# Designing a minibinder for a phytanoyl-CoA dioxygenase family protein

The target was a phytanoyl-CoA dioxygenase family protein from a Pseudomonadales bacterium.

Target sequence: MPGDNAERRDWHVDLPRLPSNCLVGIQVFTFLSDVVPGGGGTLVVAGSHRLLNNGSRVRSRNIKNRLRRLPYFRELMSRESVDRERFLTEPGTAQDPDEGDVSLQVVELCGQPGDVYLTDMRLLHTLAPNATNEPRVMLTHRFVIEEFAHALWDE

Starting binder: MSAEDVKKILEVIVKYLEKGPGEYMAALAEAIKELIKDLDDDEDELLVTFTIKKDDGRTRKIYVILPVK

The two are predicted to dock like this:
Amino acid sequence: MPGDNAERRDWHVDLPRLPSNCLVGIQVFTFLSDVVPGGGGTLVVAGSHRLLNNGSRVRSRNIKNRLRRLPYFRELMSRESVDRERFLTEPGTAQDPDEGDVSLQVVELCGQPGDVYLTDMRLLHTLAPNATNEPRVMLTHRFVIEEFAHALWDE
Amino acid sequence: MSAEDVKKILEVIVKYLEKGPGEYMAALAEAIKELIKDLDDDEDELLVTFTIKKDDGRTRKIYVILPVK
Repeated sequence: MPGDNAERRDWHVDLPRLPSNCLVGIQVFTFLSDVVPGGGGTLVVAGSHRLLNNGSRVRSRNIKNRLRRLPYFRELMSRESVDRERFLTEPGTAQDPDEGDVSLQVVELCGQPGDVYLTDMRLLHTLAPNATNEPRVMLTHRFVIEEFAHALWDE
Repeated sequence: MSAEDVKKILEVIVKYLEKGPGEYMAALAEAIKELIKDLDDDEDELLVTFTIKKDDGRTRKIYVILPVK
């Protein structure tokens, strides 16, 4: 049964630690089947990487706690039903001490076979349930640039 | 982070993909090469869409959510 009642979301960043202020890789999403809105496509928060681009390492679980202090993410990450359409259609903002006003937009990764999303690996994202009867077939690849890999693990 | 910095990272990824086996990796490398040609420092959009025409007349959409500023 399609609908909003399967809206449990585990927002996260794939990296166990974020390095100090550097781009470390790109995550590529591609499609093997049509993925329509509500069809189980990954949700990402465009711009969220800028809120995580501080000067210190942050573990993934601590990222969620930091973001929940901001009104935009407090609402987005709420256990209560979220107005999905508003987040998907309207940009938001959050104040960052270093970046100033950071523009934010939830993007549902939809597409046709052969379409590609190139995303910063630091983007906050979540898996979404497939509310359709159509199968979702997506591939994802993560590319960590070897010359910068030391930033992921070194202190 | 500038579009030039993003281009350098994408070029490294292209070189990696071109060393890999299979036509899927080669096709992805070609799509990223087309993106590199069009990436612009003046973009401030959160989501940028490129449409690439292939030699067989098909199109491919590349969506970019990367820090260009």

Every structure and outcome here was computed, and none was measured.

## The second strand and the tail

The first mutant made two replacements in the binder's second strand, Tyr63 to His and Pro67 to Phe. Tyr63 had lain against the target's Tyr117, making backbone hydrogen bonds to Val116 and Leu118, while Pro67 had touched the target's His49 and Asp120. The thing to know about this pair is that it strengthened the predicted interaction, and the mutant became the current lead.

His63 kept the tyrosine's contacts. Phe67 reached further, to the target's Ala46, Gly47 and Leu123, and its backbone bonded to Asp120 and Arg122. Elsewhere, the binder's Tyr24 lost the target's His141. A ring that covers more surface, on a backbone with the amide hydrogen that proline lacks, could explain the gain, but neither replacement was tested alone.

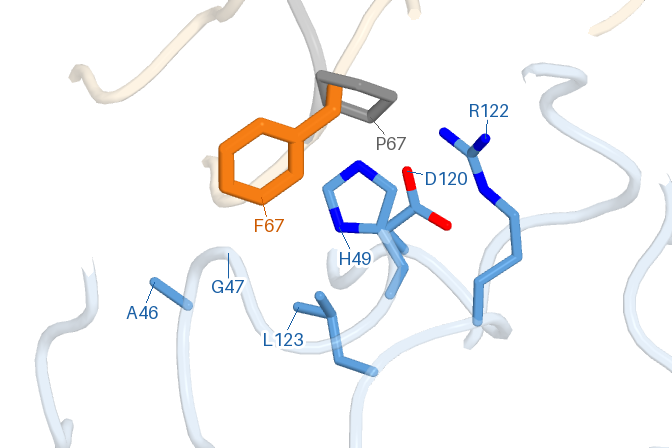
Pro67 to Phe beside the target's Ala46, Gly47, His49, Asp120, Arg122 and Leu123, with the old side chain gray, the new one orange and target residues blue. In every panel, a dashed line is a polar contact in that particular model; the description keeps to bonds found in a majority of the models.

Next came Lys69 to Arg in the binder's tail, where the lysine's backbone had bonded to the target's His49. The computed outcome was a complex of unchanged stability, so the current lead stood. Arginine kept that bond and touched the target's Asn21, but its positive charge sat near the target's Arg50, perhaps offsetting the extra contact.

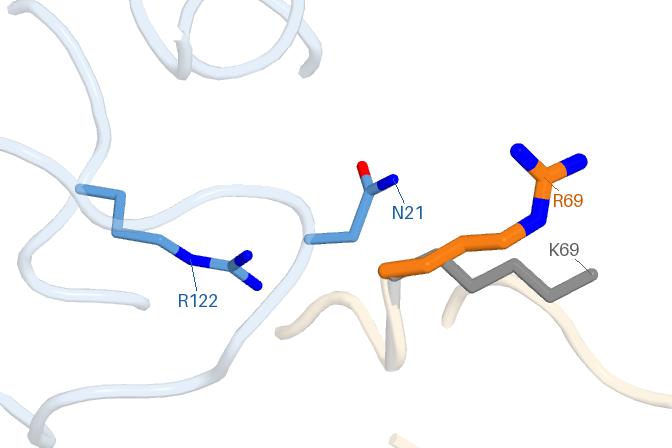
Lys69 to Arg, with the target's Asn21 and Arg122.

Further back along the strand was Arg60 to His. The arginine had rested on the target's Gly114 and hydrogen-bonded to its backbone. Relative to the current lead, predicted affinity was maintained. Histidine held the contact without the bond, suggesting that this bond contributed little.

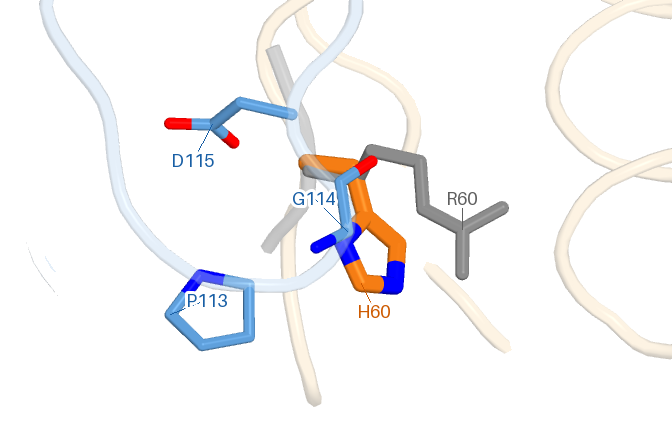
Arg60 to His, with the target's Pro113, Gly114 and Asp115.

Arg58 to Val replaced a strand residue that had no lasting contact with the target. Its effect on modelled binding was neutral. Valine made no lasting contact either, so although its branched side chain suits a strand, the interface presumably had little to gain.

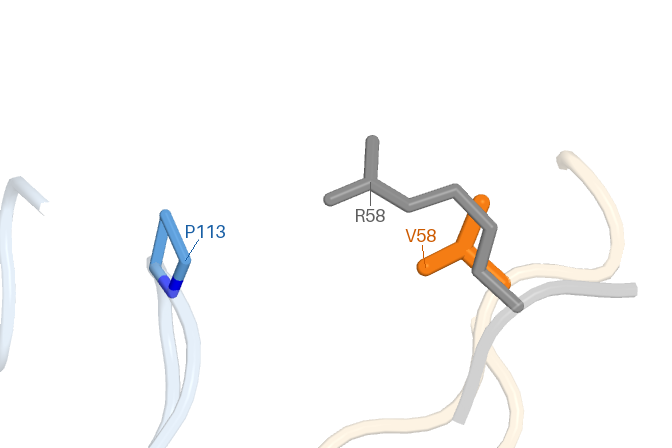
Arg58 to Val, with the target's Pro113.

The following mutant combined Arg60 to Leu with Lys69 to Arg, at the positions that had bonded to the target's Gly114 and His49. Together they had no appreciable effect on predicted binding, and neither was kept. Leu60 touched Gly114 with no hydrogen bond. Arg69 this time formed a salt bridge with the target's Glu99 while staying close to Arg50, so attraction and repulsion may have balanced.

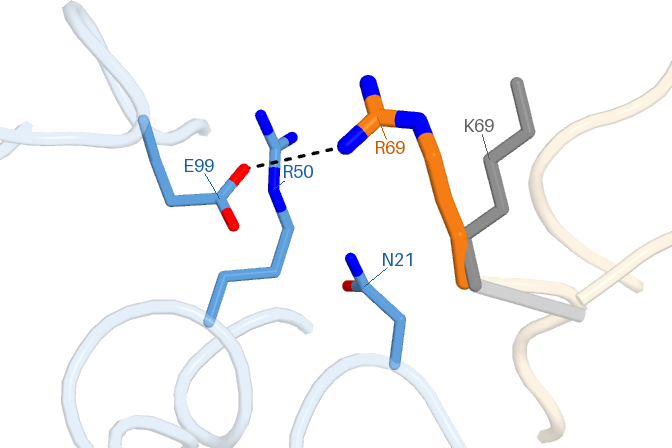
Lys69 to Arg, with the target's Asn21, Arg50 and Glu99.

## The second helix

Tyr24 to Phe removed a hydroxyl from a binder ring that had leaned on the target's Thr30 and Val116. This replacement left the predicted interaction alone. Phenylalanine met the same residues, which suggested that the ring was enough for those contacts.

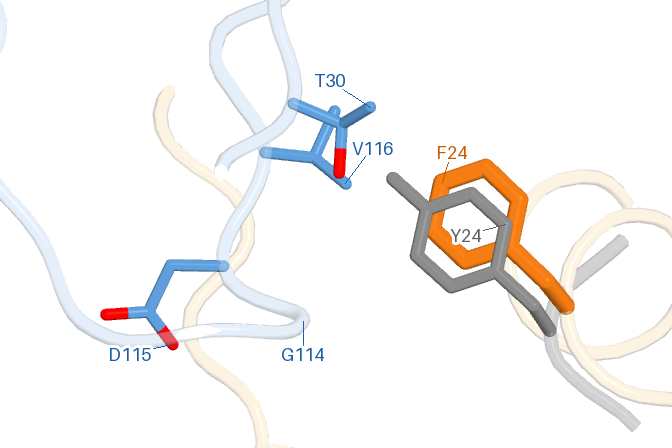
Tyr24 to Phe, with the target's Thr30, Gly114, Asp115 and Val116.

Along the same helix, Ile32 to Leu reshaped a side chain that had sat against the target's Leu118. The modelled complex came out about as stable as the current lead's. Leucine also reached Leu118, so this hydrophobic contact seemed to tolerate either branching pattern.

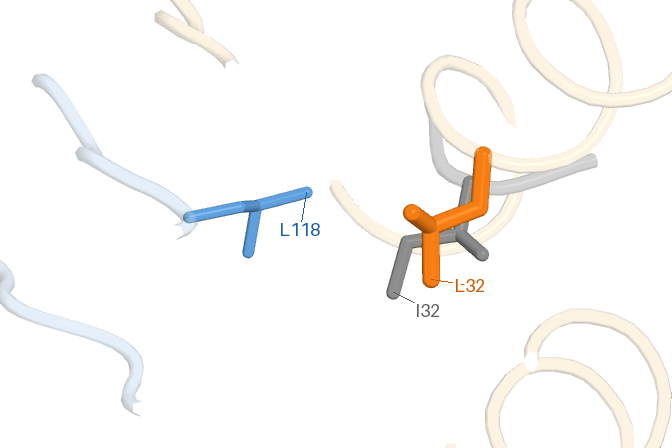
Ile32 to Leu, with the target's Leu118.

## Along the paired strands

The next mutant carried Leu66 to Met and Phe67 to Lys. Leu66 had nestled against the target's Ile26, Thr119 and Asp120, and Phe67 had covered the patch around its Ala46, His49 and Leu123. Predicted affinity decreased, and the current lead stayed in place.

No reliable bound arrangement emerged, so there were no new contacts to read. One possibility was that a flexible, charged lysine fitted poorly on a partly hydrophobic patch near the target's Arg122, though this mutant alone could not separate the two replacements.

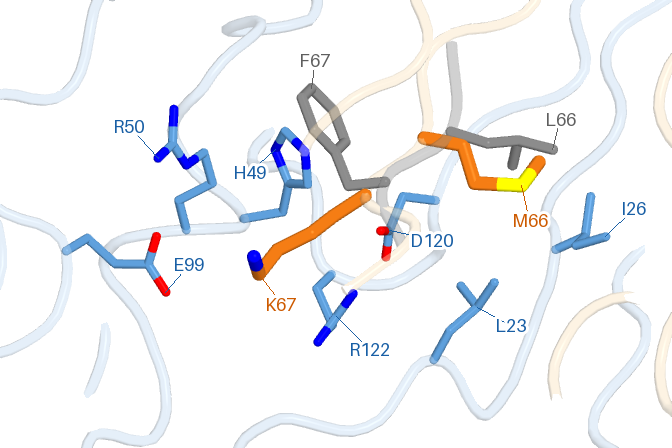
Phe67 to Lys and Leu66 to Met, with the target's Leu23, Ile26, His49, Arg50, Glu99, Asp120 and Arg122.

Ile65 to Val shortened a binder residue that had touched the target's Val107, Tyr117 and Thr119 and paired with the backbone of Leu118 and Asp120. The computed effect on binding was neutral. Valine lost Val107 and Tyr117 but kept Thr119 and the backbone bonds, so the strand pairing probably mattered more than side-chain reach.

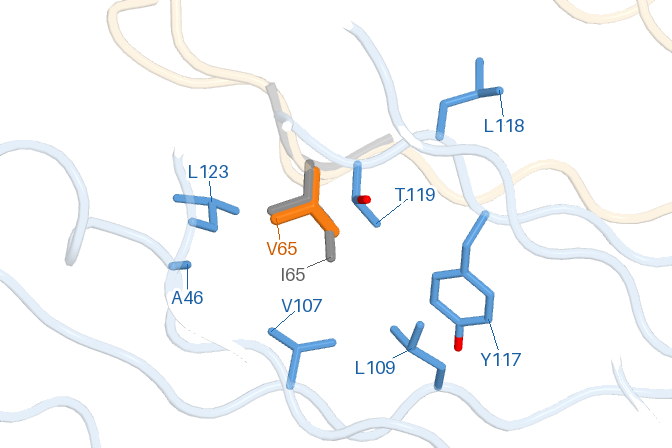
Ile65 to Val, with target residues including Val107, Tyr117, Leu118 and Thr119.

Leu66 to Met was then made by itself, again at the site facing the target's Ile26, Thr119 and Asp120. It made no real difference to predicted binding. Methionine traded Thr119 for the target's Leu23, while the binder's Phe67 lost some contact with Asp120. Since methionine alone was tolerated, the earlier decrease pointed to Lys67, alone or in combination with it.

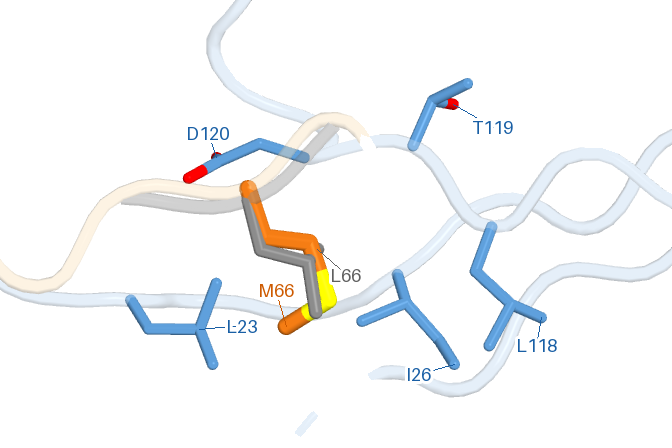
Leu66 to Met, with the target's Leu23, Ile26, Leu118, Thr119 and Asp120.

Arg60 to Gln returned to the binder residue that had touched and bonded to the target's Gly114. The thing to know here is that the modelled interaction stayed much the same. Glutamine preserved the hydrogen bond but lost the packing, and the binder's Ile62 lost the target's Val116. The positive charge at position 60 appeared dispensable.

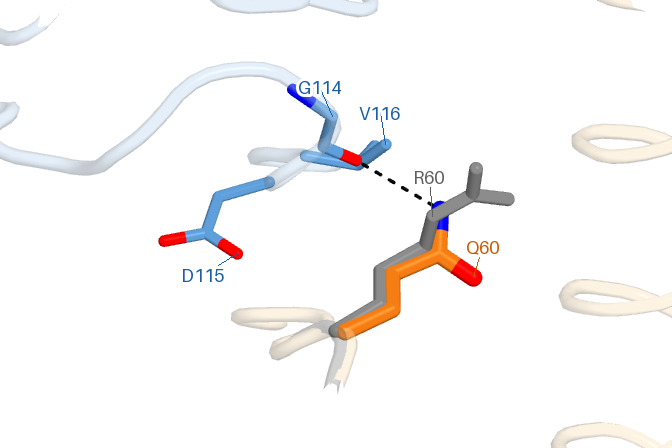
Arg60 to Gln, with the target's Gly114, Asp115 and Val116.

Then came Phe67 to His with Lys69 to Ile. The phenylalanine had spanned the target's Ala46, His49 and Leu123 patch, and the lysine's backbone had held His49. The outcome was about the same predicted stability, and the current lead was retained.

The binder, however, sat differently. His67 now paired with the backbone of the target's Val116 and Leu118, as His63 had done, and its side chain bonded to Asp115. Ile69 took over the pairing of the binder's Ile65 with the target's Leu118 and Asp120. The strand had apparently slid along, putting another histidine and isoleucine in equivalent places, so the result said little about histidine in the pocket Phe67 had occupied.

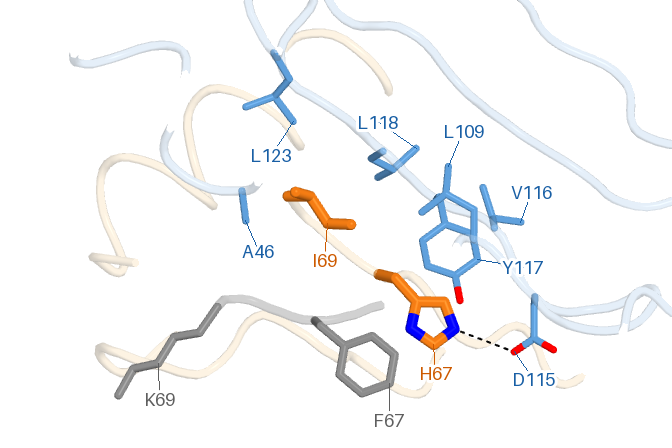
Phe67 to His and Lys69 to Ile, with the old binder laid onto the new pose and target residues including Asp115, Val116, Tyr117 and Leu118.

## The first helix

Tyr16 to Glu put an acid where a binder ring had met the target's Phe143. With the current lead as reference, expected affinity was maintained. Glutamate made no persistent contact, which implied that the pairing of rings had been worth little.

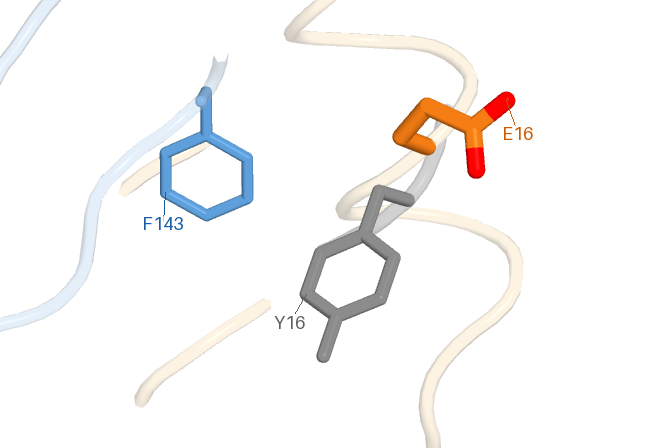
Tyr16 to Glu, with the target's Phe143.

Another mutant joined Tyr16 to His with Arg58 to His, changing the ring beside the target's Phe143 and an arginine with no regular partner. The pair was neutral for predicted binding. His16 still touched Phe143, and His58 found no stable contact. Both positions looked permissive.

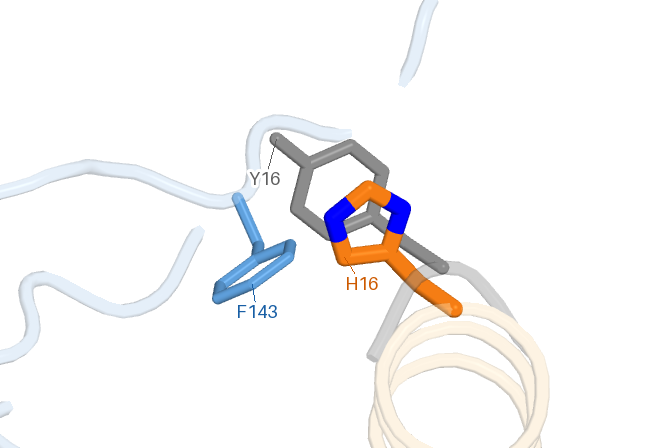
Tyr16 to His, with the target's Phe143.

Ile9 to Val trimmed a binder side chain that had rested on the target's Leu23 and Ile145. This had essentially no effect on computed binding. Valine kept only Ile145, and the binder's Leu66 lost the target's Ile26. Meanwhile, the binder's Tyr24 gained a hydrogen bond to the target's Thr30, and its Ile65 reached the target's Leu123, which may have compensated.

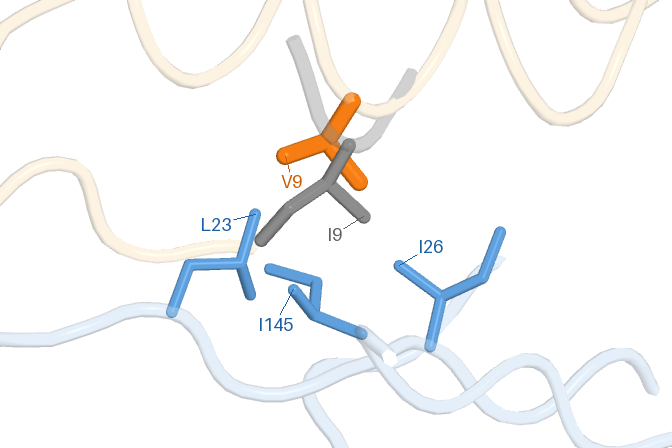
Ile9 to Val, with the target's Leu23, Ile26 and Ile145.

## Around the target's Gly114 and Val116

Arg60 to Lys kept the charge of the binder residue that had lain on the target's Gly114 and bonded to it. The replacement left the predicted interaction about where it was. Lysine retained the contact without the hydrogen bond, and the binder's Ile13 lost the target's Ile26. Again, arginine seemed to offer nothing special here.

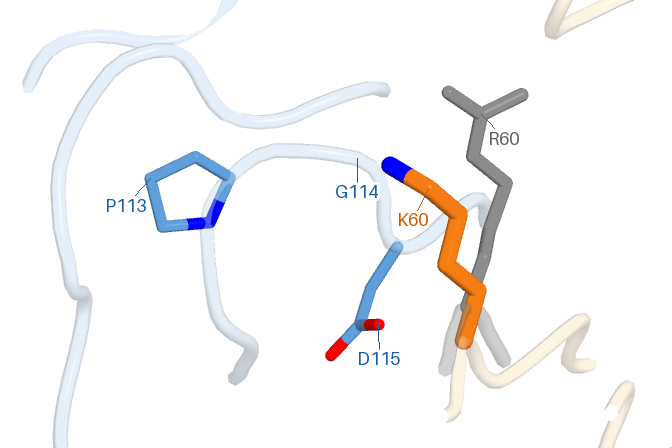
Arg60 to Lys, with the target's Pro113, Gly114 and Asp115.

The next mutant paired Tyr16 to Glu with Arg60 to Asn, at the binder's contacts with the target's Phe143 and Gly114. The outcome was a more stable predicted complex, and both replacements passed into the current lead.

Glu16 only grazed Phe143. Asn60 stayed against Gly114 and hydrogen-bonded to the target's Asp115 and the backbone of Pro113, partners that Arg, His, Leu, Gln and Lys had not engaged. Its short amide may have had the right reach. Glu16 alone had been neutral, which pointed toward Asn60, but asparagine was never tried separately and the gain might have needed both.

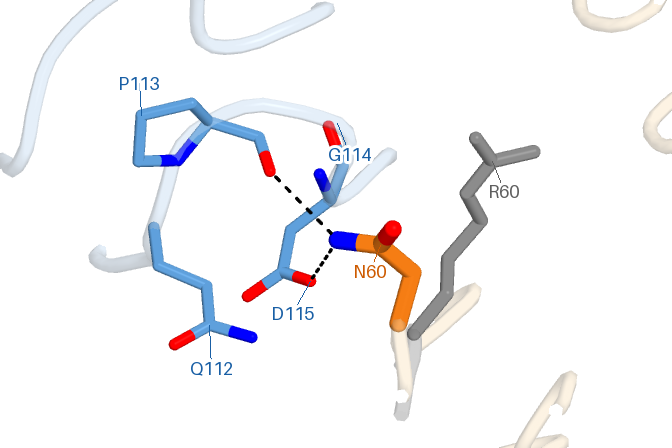
Arg60 to Asn, with the target's Gln112, Pro113, Gly114 and Asp115.

Ile62 to Leu moved a branch point in a binder side chain lying on the target's Val116 and Leu118. Predicted affinity increased, and this mutant took over as the current lead.

Leucine had the same partners, so the local contacts did not explain the gain. Elsewhere, the binder's Ile9 and Leu10 gained the target's Ile26, and the binder's Tyr24 left the target's Thr30 and bonded to the backbone of Gly114. The binder's Leu17 lost the target's Phe143. Leucine's shape may have let the helices settle differently.

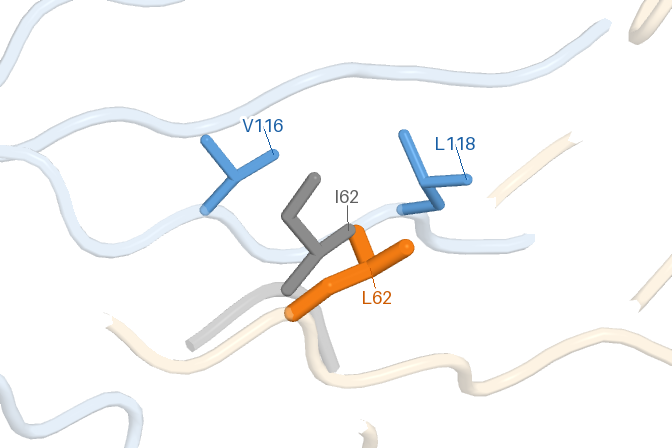
Ile62 to Leu, with the target's Val116 and Leu118.

## The start of the first helix

Asp5 to Asn removed a negative charge from a binder residue that had just brushed the target's Leu23. The effect was favorable for modelled binding, and the replacement joined the current lead.

Asn5 made only glancing contact with the target's Cys22, Leu23, Ile145 and Phe148. The binder's Met1 lost Leu23, while the backbone of its Lys69 gained a bond to the target's Arg122. Such light contacts hardly accounted for the result, but a neutral amide may have been easier to place beside a hydrophobic patch than a carboxylate.

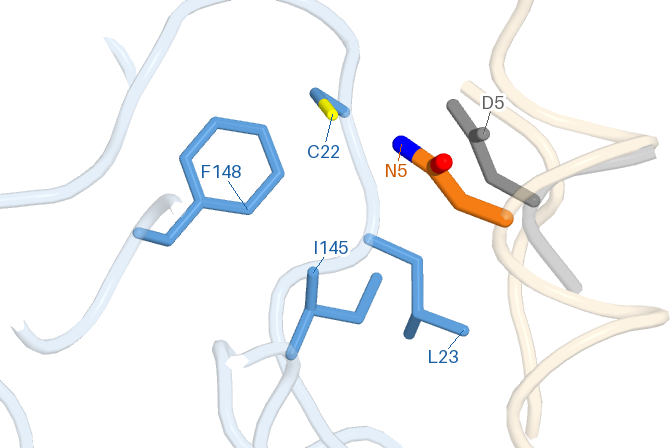
Asp5 to Asn, with the target's Cys22, Leu23, Ile145 and Phe148.

## What this target wants from a binder

The best design carried Asn5, Glu16, Asn60, Leu62, His63 and Phe67. Its interface was modelled with confidence, and its predicted binding was far better than the starting binder's.

Best design: MSAENVKKILEVIVKELEKGPGEYMAALAEAIKELIKDLDDDEDELLVTFTIKKDDGRTNKLHVILFVK

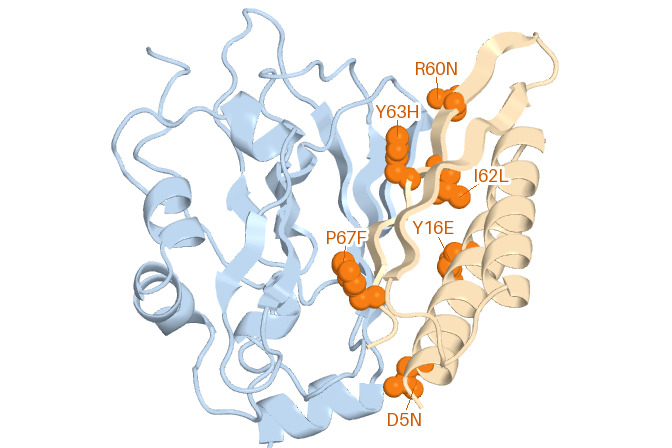
The whole final complex, with the target pale blue, the binder pale orange and side chains that differ from the start shown as orange spheres.

The predictions favored a binder strand paired with the target's backbone from Asp115 to Asp120, through binder positions 61, 63, 65 and 67. Along that strand, the best design had a short amide at 60, bonding to the target's Pro113 and Asp115, and an aromatic ring at 67, covering the target's Ala46, His49 and Leu123. Both arrived with a companion replacement. Leucine was preferred to isoleucine at 62, while 65 and 66 each accepted a similar hydrophobic side chain.

The helices supplied hydrophobic cover. Binder positions 6, 9, 10, 12 and 13 met the patch formed by the target's Leu23, Ile26, Phe143 and Ile145, and binder positions 28 and 32 met the target's Val116 and Leu118. Binder positions 16 and 58 tolerated varied side chains, and arginine at 69 brought no predicted benefit.

As for what to avoid, the predictions weighed against an acid at binder position 5, where a neutral amide did better, and, less certainly, against lysine in place of the ring at 67.